# A nanobody against the FAD-binding domain of a 2-halobenzoate dioxygenase component

A loop phenylalanine near the target's C-terminus is the most distinctive residue of this site: framework and loop side chains of the starting nanobody (VHH) gather around its ring. The target is the FAD-binding FR-type domain of the 2-halobenzoate 1,2-dioxygenase electron transfer component from Burkholderia cepacia. Every structure and binding effect described here is computed rather than measured.

Target sequence: KSTMTGQMTEIDRGSSSTLQFTLAIDPSSKVDFLPGQYAQLRIPGTTESRAYSYSSMPGSSHVTFLVRDVPNGKMSGYLRNQATITETFTFDGPYGAFYLR

Starting nanobody: QVQLVESGGGSVQAGGSLRLSCAASGNVSLIDIMGWFRQAPGKEREGVAALLVLSGRTYYADSVKGRFTVSLDNAKNTVYLQMNSLKPEDTALYYCAARVLDDDTDEPRSKPEFYWGQGTQVTVSA

The two are predicted to dock like this:
Amino acid sequence: KSTMTGQMTEIDRGSSSTLQFTLAIDPSSKVDFLPGQYAQLRIPGTTESRAYSYSSMPGSSHVTFLVRDVPNGKMSGYLRNQATITETFTFDGPYGAFYLR
Amino acid sequence: QVQLVESGGGSVQAGGSLRLSCAASGNVSLIDIMGWFRQAPGKEREGVAALLVLSGRTYYADSVKGRFTVSLDNAKNTVYLQMNSLKPEDTALYYCAARVLDDDTDEPRSKPEFYWGQGTQVTVSA
């Protein structure tokens, strides 16, 4: 478990039901997760976090998340309506016992 | 609550094929990943294949890549494991598993919930 920050490099808002975004992390801080694990992302401006599965390959300096767009959702609402390219996010992980070796 | 019901296990000669099914019911809209684990006698349970529900992305253990395929029928909330070119080393009790993450709602986030099926036996003879 470690706390990291990443800068948003992509966000795909083309789906009405899901959002996809990618964070770039410091290349020296590569995220070490197993397929099936998840991270907890802090909702900007709050102390709350939400869990999302890593949906990119492990060992990269970029991590991708796919998020369900929920009516009145705090994080998904932020991602849909406010988040911008270059904005930084804080996350920690990896978590979860559901994984492949 | 999510319930998982497996089917499709059985005995087959090496080189044969089987297809496992796992039907999910209950609060299935919150499932974020479904997959298959297996456990042979005297060994630890190991992950075999998994599918992220939202993206359709699949993952496989190295020992089964190229031989097994996991897929999902969203209309039936059923995940499948197609097992081809079976080897005696694939003999095991196969479990369906699902993980539920909480939604992004105003209510406090609950811990992820983890559900297992009963297991279905696959036996591959030389």
């Amino acid at each position: 478990k470690s706390t990291m920050t990443g800068q948003m490099t992509e966000i795909d808002r083309g789906s009405s039901s899901t959002l996809q975004f990618t964070l770039a992390i410091d290349p020296s801080s590569k995220v070490d997760f197993l397929p099936g694990q998840y991270a907890q992302l802090r909702i900007p401006g709050t102390t709350e976090s939400r869990a999302y599965s890593y949906s990119s390959m492990p060992g990269s300096s970029h991590v991708t998340f796919l998020v369900r767009d929920v009516p009145n959702g705090k994080m998904s609402g932020y991602l849909r309506n406010q988040a911008t390219i270059t904005e930084t996010f804080t996350f920690d992980g990896p978590y979860g016992a559901f994984y492949l070796r | 609550q999510v319930q998982l019901v497996e089917s499709g296990g059985g005995s087959v000669q090496a080189g044969g094929s089987l297809r496992l099914s796992c039907a999910a019911s209950g609060n299935v809209s919150l499932i974020d990943i479904m997959g298959w684990f297996r456990q042979a006698p005297g060994k630890e349970r190991e992950g075999v294949a998994a599918l992220l529900v939202l993206s359709g992305r699949t993952y496989y253990a190295d020992s089964v890549k190229g031989r097994f395929t996991v897929s999902l029928d969203n209309a039936k909330n059923t995940v499948y494991l197609q097992m081809n070119s079976l080897k005696p080393e694939d003999t095991a009790l196969y479990y369906c598993a699902a993980r539920v993450l909480d939604d992004d709602t105003d209510e406090p986030r609950s811990k992820p919930e983890f559900y297992w099926g009963q297991g279905t036996q696959v036996t591959v003879s030389a």

Numbering is sequential along each chain and follows no antibody scheme. The phenylalanine is target Phe98, contacted by binder Ile33, Phe37, Ala97, Arg99 and Phe114. Elsewhere, CDR2 lies against target Pro35, Ser55, Leu66 and Arg68, while CDR3 reaches Arg50 and the helix beginning at Lys74. Each variant makes one swap in the incumbent, the best design so far, and is compared with it.

## 1. I33V

Predicted binding is essentially unchanged by I33V. Binder Ile33, in CDR1, rests against target Phe98, and valine does the same. Both are branched and nonpolar, so the extra carbon of isoleucine appears dispensable. The starting design remains the incumbent.

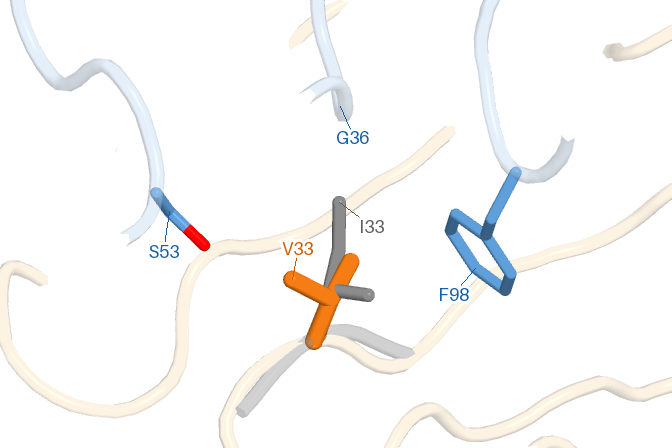
I33V beside target Gly36, Ser53 and Phe98, with the old side chain gray, the new one orange and target residues blue. These views use one predicted model apiece and draw its polar contacts as dashes; a bond that most other predictions lack is treated as absent in the text.

## 2. D104E

The D104E variant ranks about level with the incumbent and is not kept. In CDR3, Asp104 forms a salt bridge with target Arg50 and hydrogen bonds with the backbone of Lys74, Met75 and Ser76, as well as the Ser76 side chain. Exposed backbone NH groups at the start of a helix are natural partners for a carboxylate. Glutamate preserves the salt bridge and backbone bonds, trading the Ser76 side-chain bond for one to Tyr52. The pocket seems to accommodate either acid.

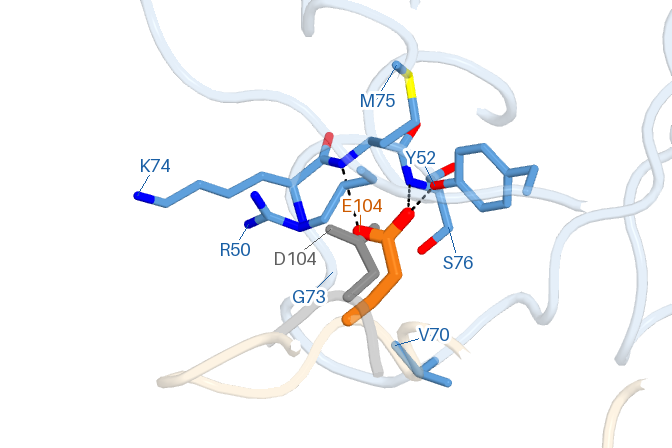
D104E among target Arg50, Tyr52, Val70 and Gly73 to Ser76.

## 3. D103W

D103W has no appreciable effect on predicted binding. Binder Asp103, in CDR3, only grazes target Val70, whereas tryptophan lies against Arg68. Aromatic rings often pair well with arginine, but this new contact brings no net advantage, and Asp103 stays.

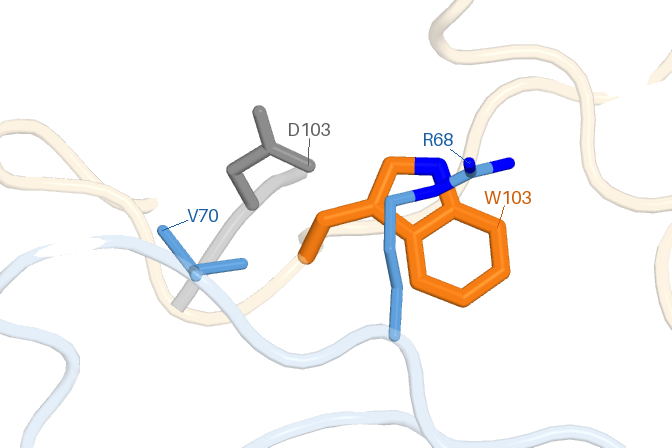
D103W with target Arg68 and Val70.

## 4. D32T

D32T is predicted to destabilize the complex and is discarded. Asp32, in CDR1, hydrogen bonds to target Ser53, while the threonine variant cannot be placed reliably on the target. Threonine is neutral and branches close to the backbone, so it may be unable to reproduce the carboxylate's bond. Without a dependable structure, that remains an inference.

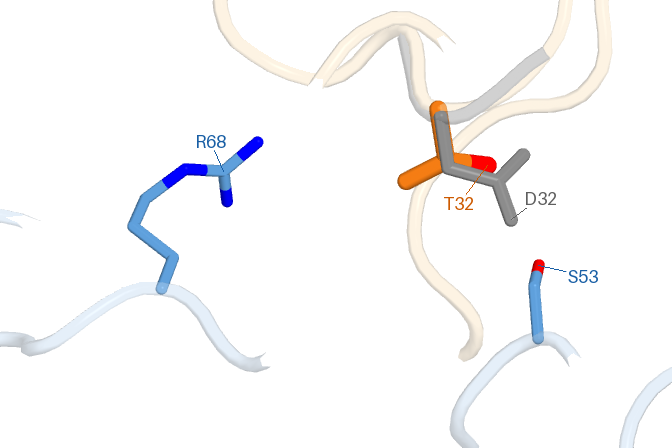
D32T near target Ser53 and Arg68, with the variant laid onto the earlier design's pose.

## 5. D103S

With D103S, the ranking hardly moves. The slight contact of binder Asp103 with target Val70 gives way to an equally slight one between serine and Arg50, and CDR2 Leu54 gains a contact with target Val67. Since both tryptophan and serine are tolerated, position 103 appears to need neither a charge nor a particular size. The incumbent is retained.

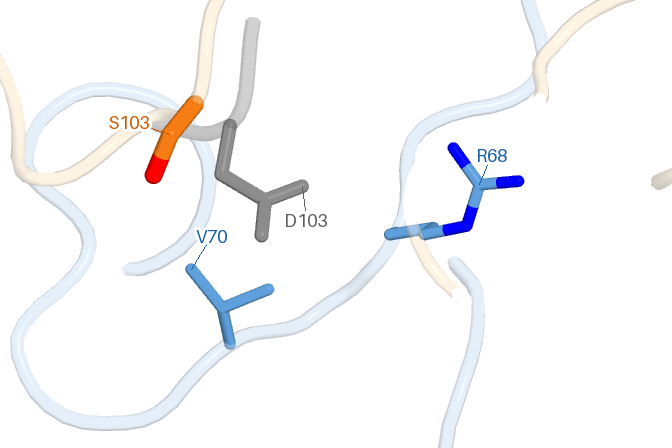
D103S with target Arg68 and Val70.

## 6. A97V

A97V leaves predicted binding about where it was. At the base of CDR3, alanine and valine both touch target Phe98. Nearby, binder Ile33 gains a contact with target Gly36, and binder Ala50 shifts from target Leu100 to Phe98. The cluster seems to absorb the extra bulk without profiting from it, and the swap is not adopted.

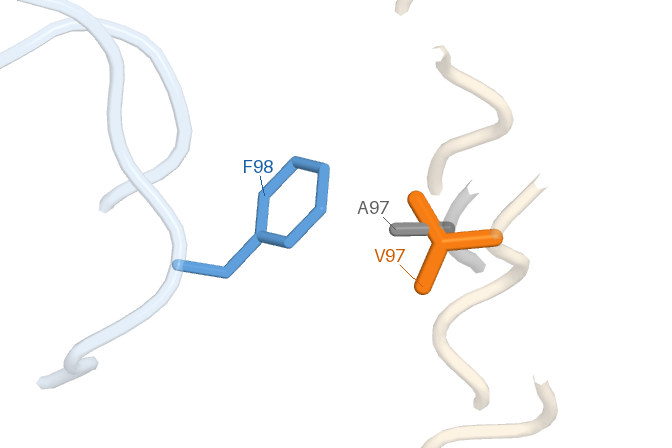
A97V against target Phe98.

## 7. L30I

The L30I variant is predicted to bind about as tightly as the incumbent. Either isomer at this CDR1 position only brushes target Arg68, consistent with a peripheral role. Binder Ile33 and Leu54 pick up contacts with target Gly36 and Val67, respectively, to no evident benefit. Leu30 stays.

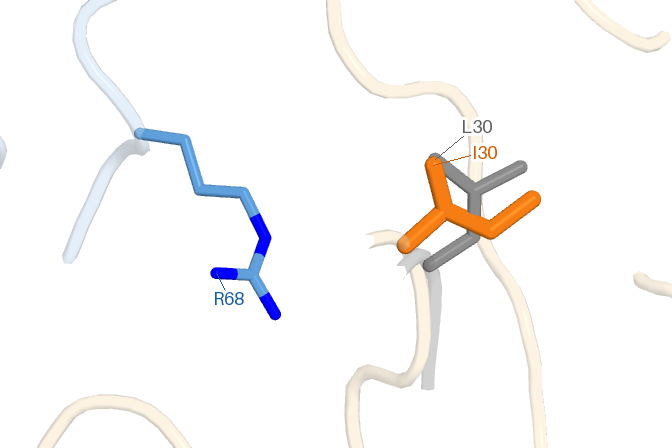
L30I near target Arg68.

## 8. I33R

Predicted binding is sharply reduced by I33R, which is rejected. The nonpolar contact of binder Ile33 with target Phe98 is replaced by no identifiable interaction, because the modelled placement of the variant is unreliable. A long, charged side chain is probably hard to bury in this hydrophobic cluster. The tolerance of valine fits a preference for something compact and nonpolar.

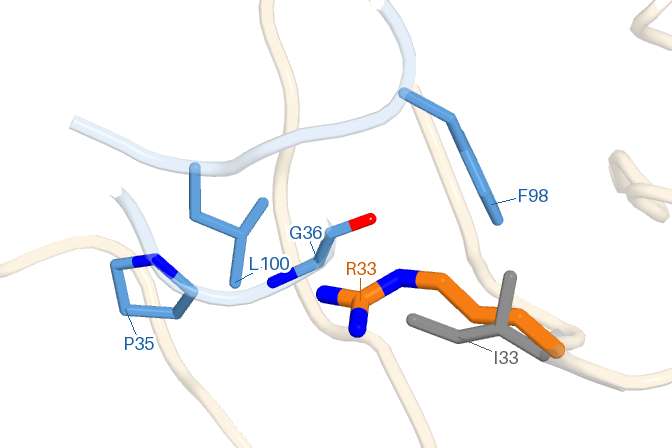
I33R with target Pro35, Gly36, Phe98 and Leu100.

## 9. D104K

D104K ranks lower, and the incumbent stands. Binder Asp104 engages target Arg50 and the backbone from Lys74 to Ser76, but the lysine variant yields no trustworthy binding geometry. Lysine would bring a positive charge toward an arginine and could not accept hydrogen bonds from the helix, a likely reason why it fares worse than glutamate.

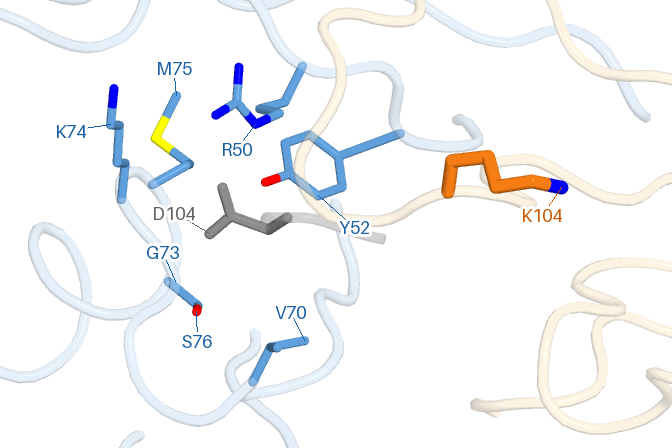
D104K near target Arg50, Tyr52, Val70 and Gly73 to Ser76, with the variant laid onto the earlier design's pose.

## 10. D104T

The D104T variant is predicted to bind more weakly and is set aside. Threonine makes only a glancing contact with target Arg50, giving up the aspartate's salt bridge and helix hydrogen bonds. In CDR2, Leu52 also loses touch with target Ser55. Taken with the glutamate and lysine variants, this suggests that the pocket calls for a carboxylate, for which a small hydroxyl side chain is no substitute.

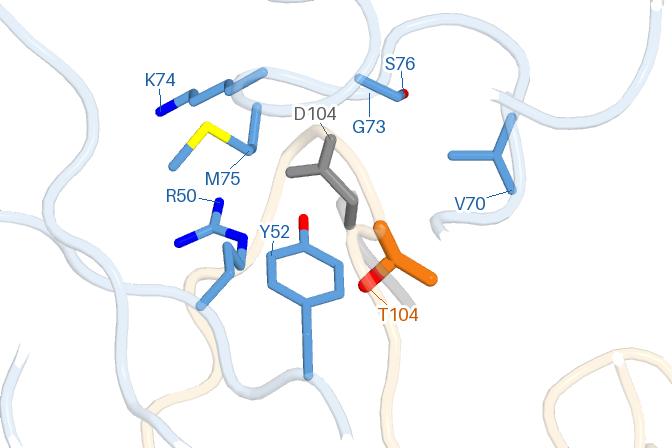
D104T with target Arg50, Tyr52, Val70 and Gly73 to Ser76.

## 11. R99L

R99L neither stabilizes nor destabilizes the predicted complex to any clear degree. Arg99, in CDR3, hydrogen bonds to target Ser53 and the Gly36 backbone while lying against Phe98. Leucine keeps only the Phe98 contact. Binder Ile33 gains a contact with target Gly36, and binder Asp104 loses its packing against Lys74. Nonpolar contact may offset the missing hydrogen bonds, but with no gain, Arg99 is retained.

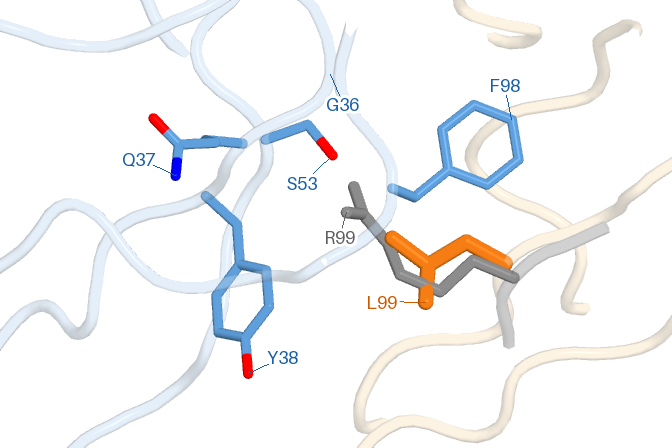
R99L with target Gly36, Gln37, Tyr38, Ser53 and Phe98.

## 12. S110N

Predicted binding is much the same with S110N. Neither serine nor asparagine at this CDR3 position holds a steady contact with the target, so exchanging these small polar residues plausibly matters little. The starting design is still the incumbent.

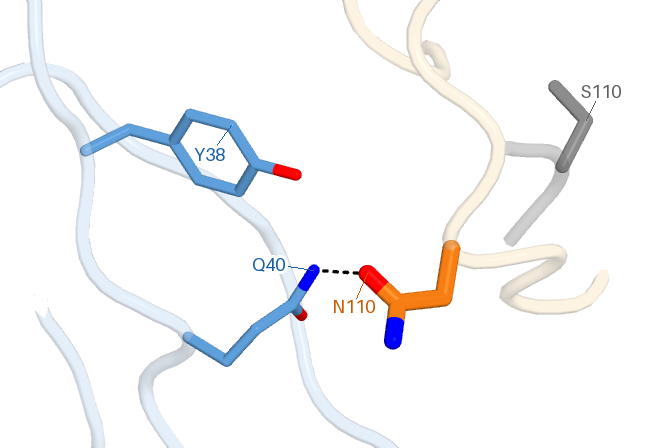
S110N near target Tyr38 and Gln40, with the old binder laid onto the new pose.

## 13. T105H

T105H is predicted to stabilize the complex and becomes the incumbent. Binder Thr105, in CDR3, hydrogen bonds through its backbone to target Arg50. Histidine keeps that bond and adds one to the backbone of Pro71, which its longer side chain can reach.

Further along CDR3, the Glu107 backbone now bonds to target Arg50, Pro108 forms a backbone-to-backbone bond with Ser49, and Arg109 meets Gln40. Binder Ala50 loses its contact with target Leu100. The gain may therefore reflect a better-seated loop as much as the histidine's own bond.

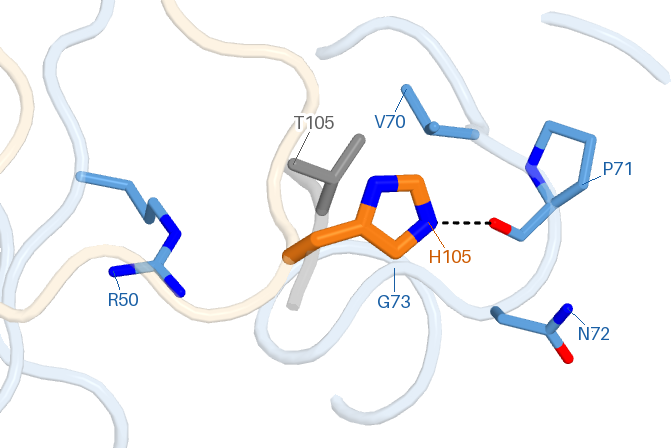
T105H with target Arg50, Val70, Pro71, Asn72 and Gly73.

## 14. R99I

R99I ranks lower than the His105 incumbent and is dropped. In that design, binder Arg99 bonds to target Gly36 and Ser53 and lies against Tyr38. Isoleucine contacts only Phe98. Hydrogen bonds also disappear between binder Asp32 and target Ser53, Asp104 and Lys74, and His105 and Pro71. New contacts, including a salt bridge from Asp32 to target Arg68, do not compensate.

Loss of the arginine's own bonds is an incomplete explanation, since leucine also lacks them and is tolerated. Isoleucine's branching near the backbone may disturb the loop, although the two swaps are made in different backgrounds.

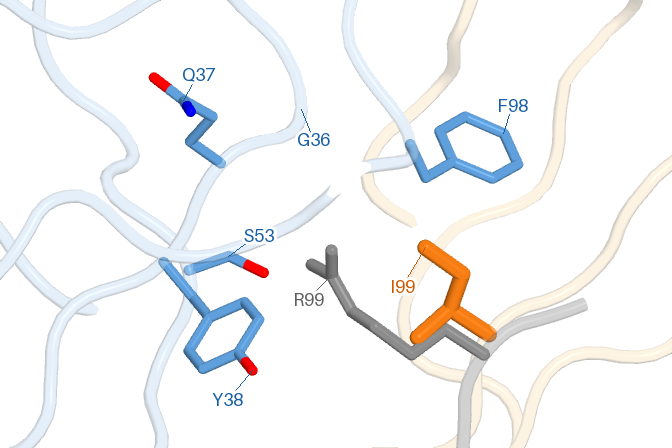
R99I with target Gly36, Gln37, Tyr38, Ser53 and Phe98.

## 15. F114I

Predicted binding is improved by F114I, which joins T105H in the incumbent. Near the end of CDR3, Phe114 contacts target Phe98, while isoleucine contacts both Phe98 and target Ala97. Binder Ala50 also comes against Phe98, although binder Arg109 loses a hydrogen bond to target Ser49. The smaller aliphatic side chain may let the cluster fit more closely around the target's ring.

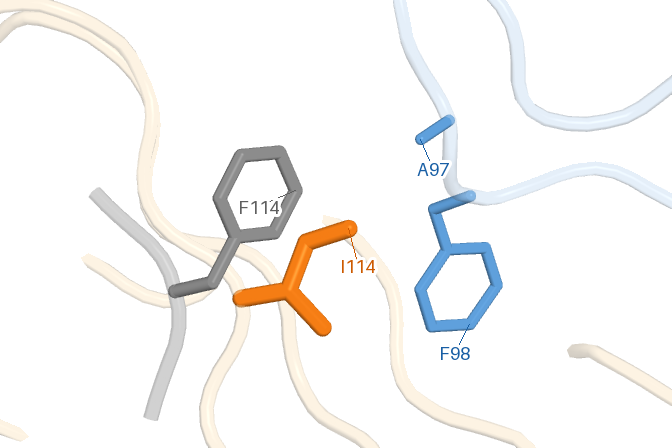
F114I against target Ala97 and Phe98.

## 16. E107G

The E107G variant is predicted to bind more tightly and takes over as the incumbent. Binder Glu107, in CDR3, has no persistent target contact in the preceding design, and glycine has none either, so contacts do not explain the gain. Glycine may permit a more comfortable loop conformation, or removing a charge from this acidic stretch may ease repulsion within the binder.

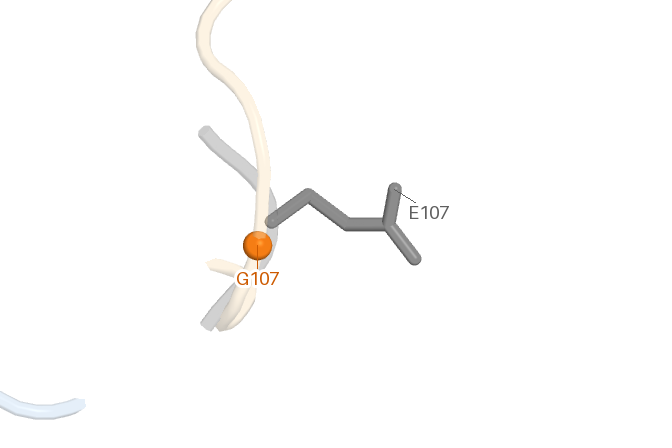
E107G, with no target residue close enough to be drawn.

## 17. L101Y

L101Y ranks far lower and is not carried forward. Binder Leu101, in CDR3, nestles against target Tyr38, Ala51 and Tyr52. Tyrosine loses all these contacts and merely skims Arg68. Its longer, rigid ring probably does not fit the space that leucine fills.

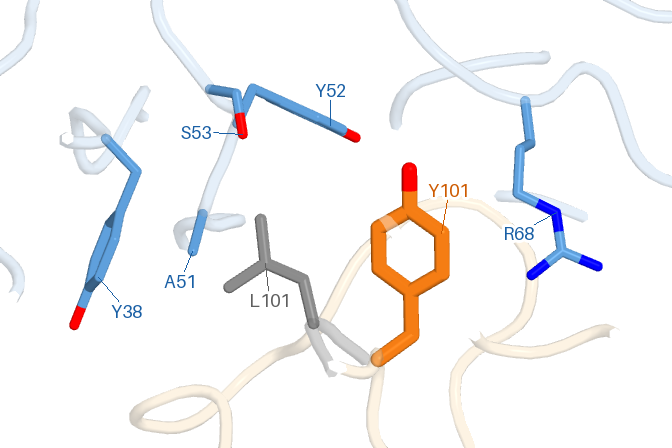
L101Y with target Tyr38, Ala51, Tyr52, Ser53 and Arg68.

## The resulting design and what the target favors

The best design carries T105H+E107G+F114I, all in CDR3. It ranks far higher than the starting nanobody, and its interface is predicted with confidence.

Final nanobody: QVQLVESGGGSVQAGGSLRLSCAASGNVSLIDIMGWFRQAPGKEREGVAALLVLSGRTYYADSVKGRFTVSLDNAKNTVYLQMNSLKPEDTALYYCAARVLDDDHDGPRSKPEIYWGQGTQVTVSA

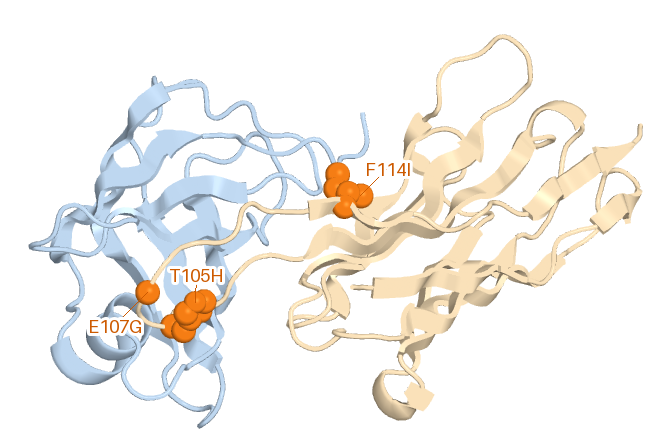
The whole final complex, with the target pale blue, the binder pale orange and side chains that differ from the start as orange spheres.

The predictions favor compact nonpolar side chains around target Phe98: isoleucine or valine at binder position 33, alanine or valine at 97, and isoleucine over phenylalanine at 114. They also favor leucine at binder position 101, against target Tyr38, Ala51 and Tyr52. The framework and CDR2 contacts persist largely intact but are untested by swaps.

The main polar anchor in the models is an acid at binder position 104, facing target Arg50 and the helix from Lys74 to Ser76. Binder Asp32 is worth keeping for target Ser53, and position 99 accepts arginine or, in the starting background, leucine. Histidine at 105 and glycine at 107 are favored, possibly through loop shape, since neither holds a steady target contact in the final model. Binder positions 30, 103 and 110 appear permissive.

The swaps to avoid, by these predictions, are arginine at binder position 33 and tyrosine at 101 above all, followed by lysine or threonine at 104, threonine at 32 and isoleucine at 99.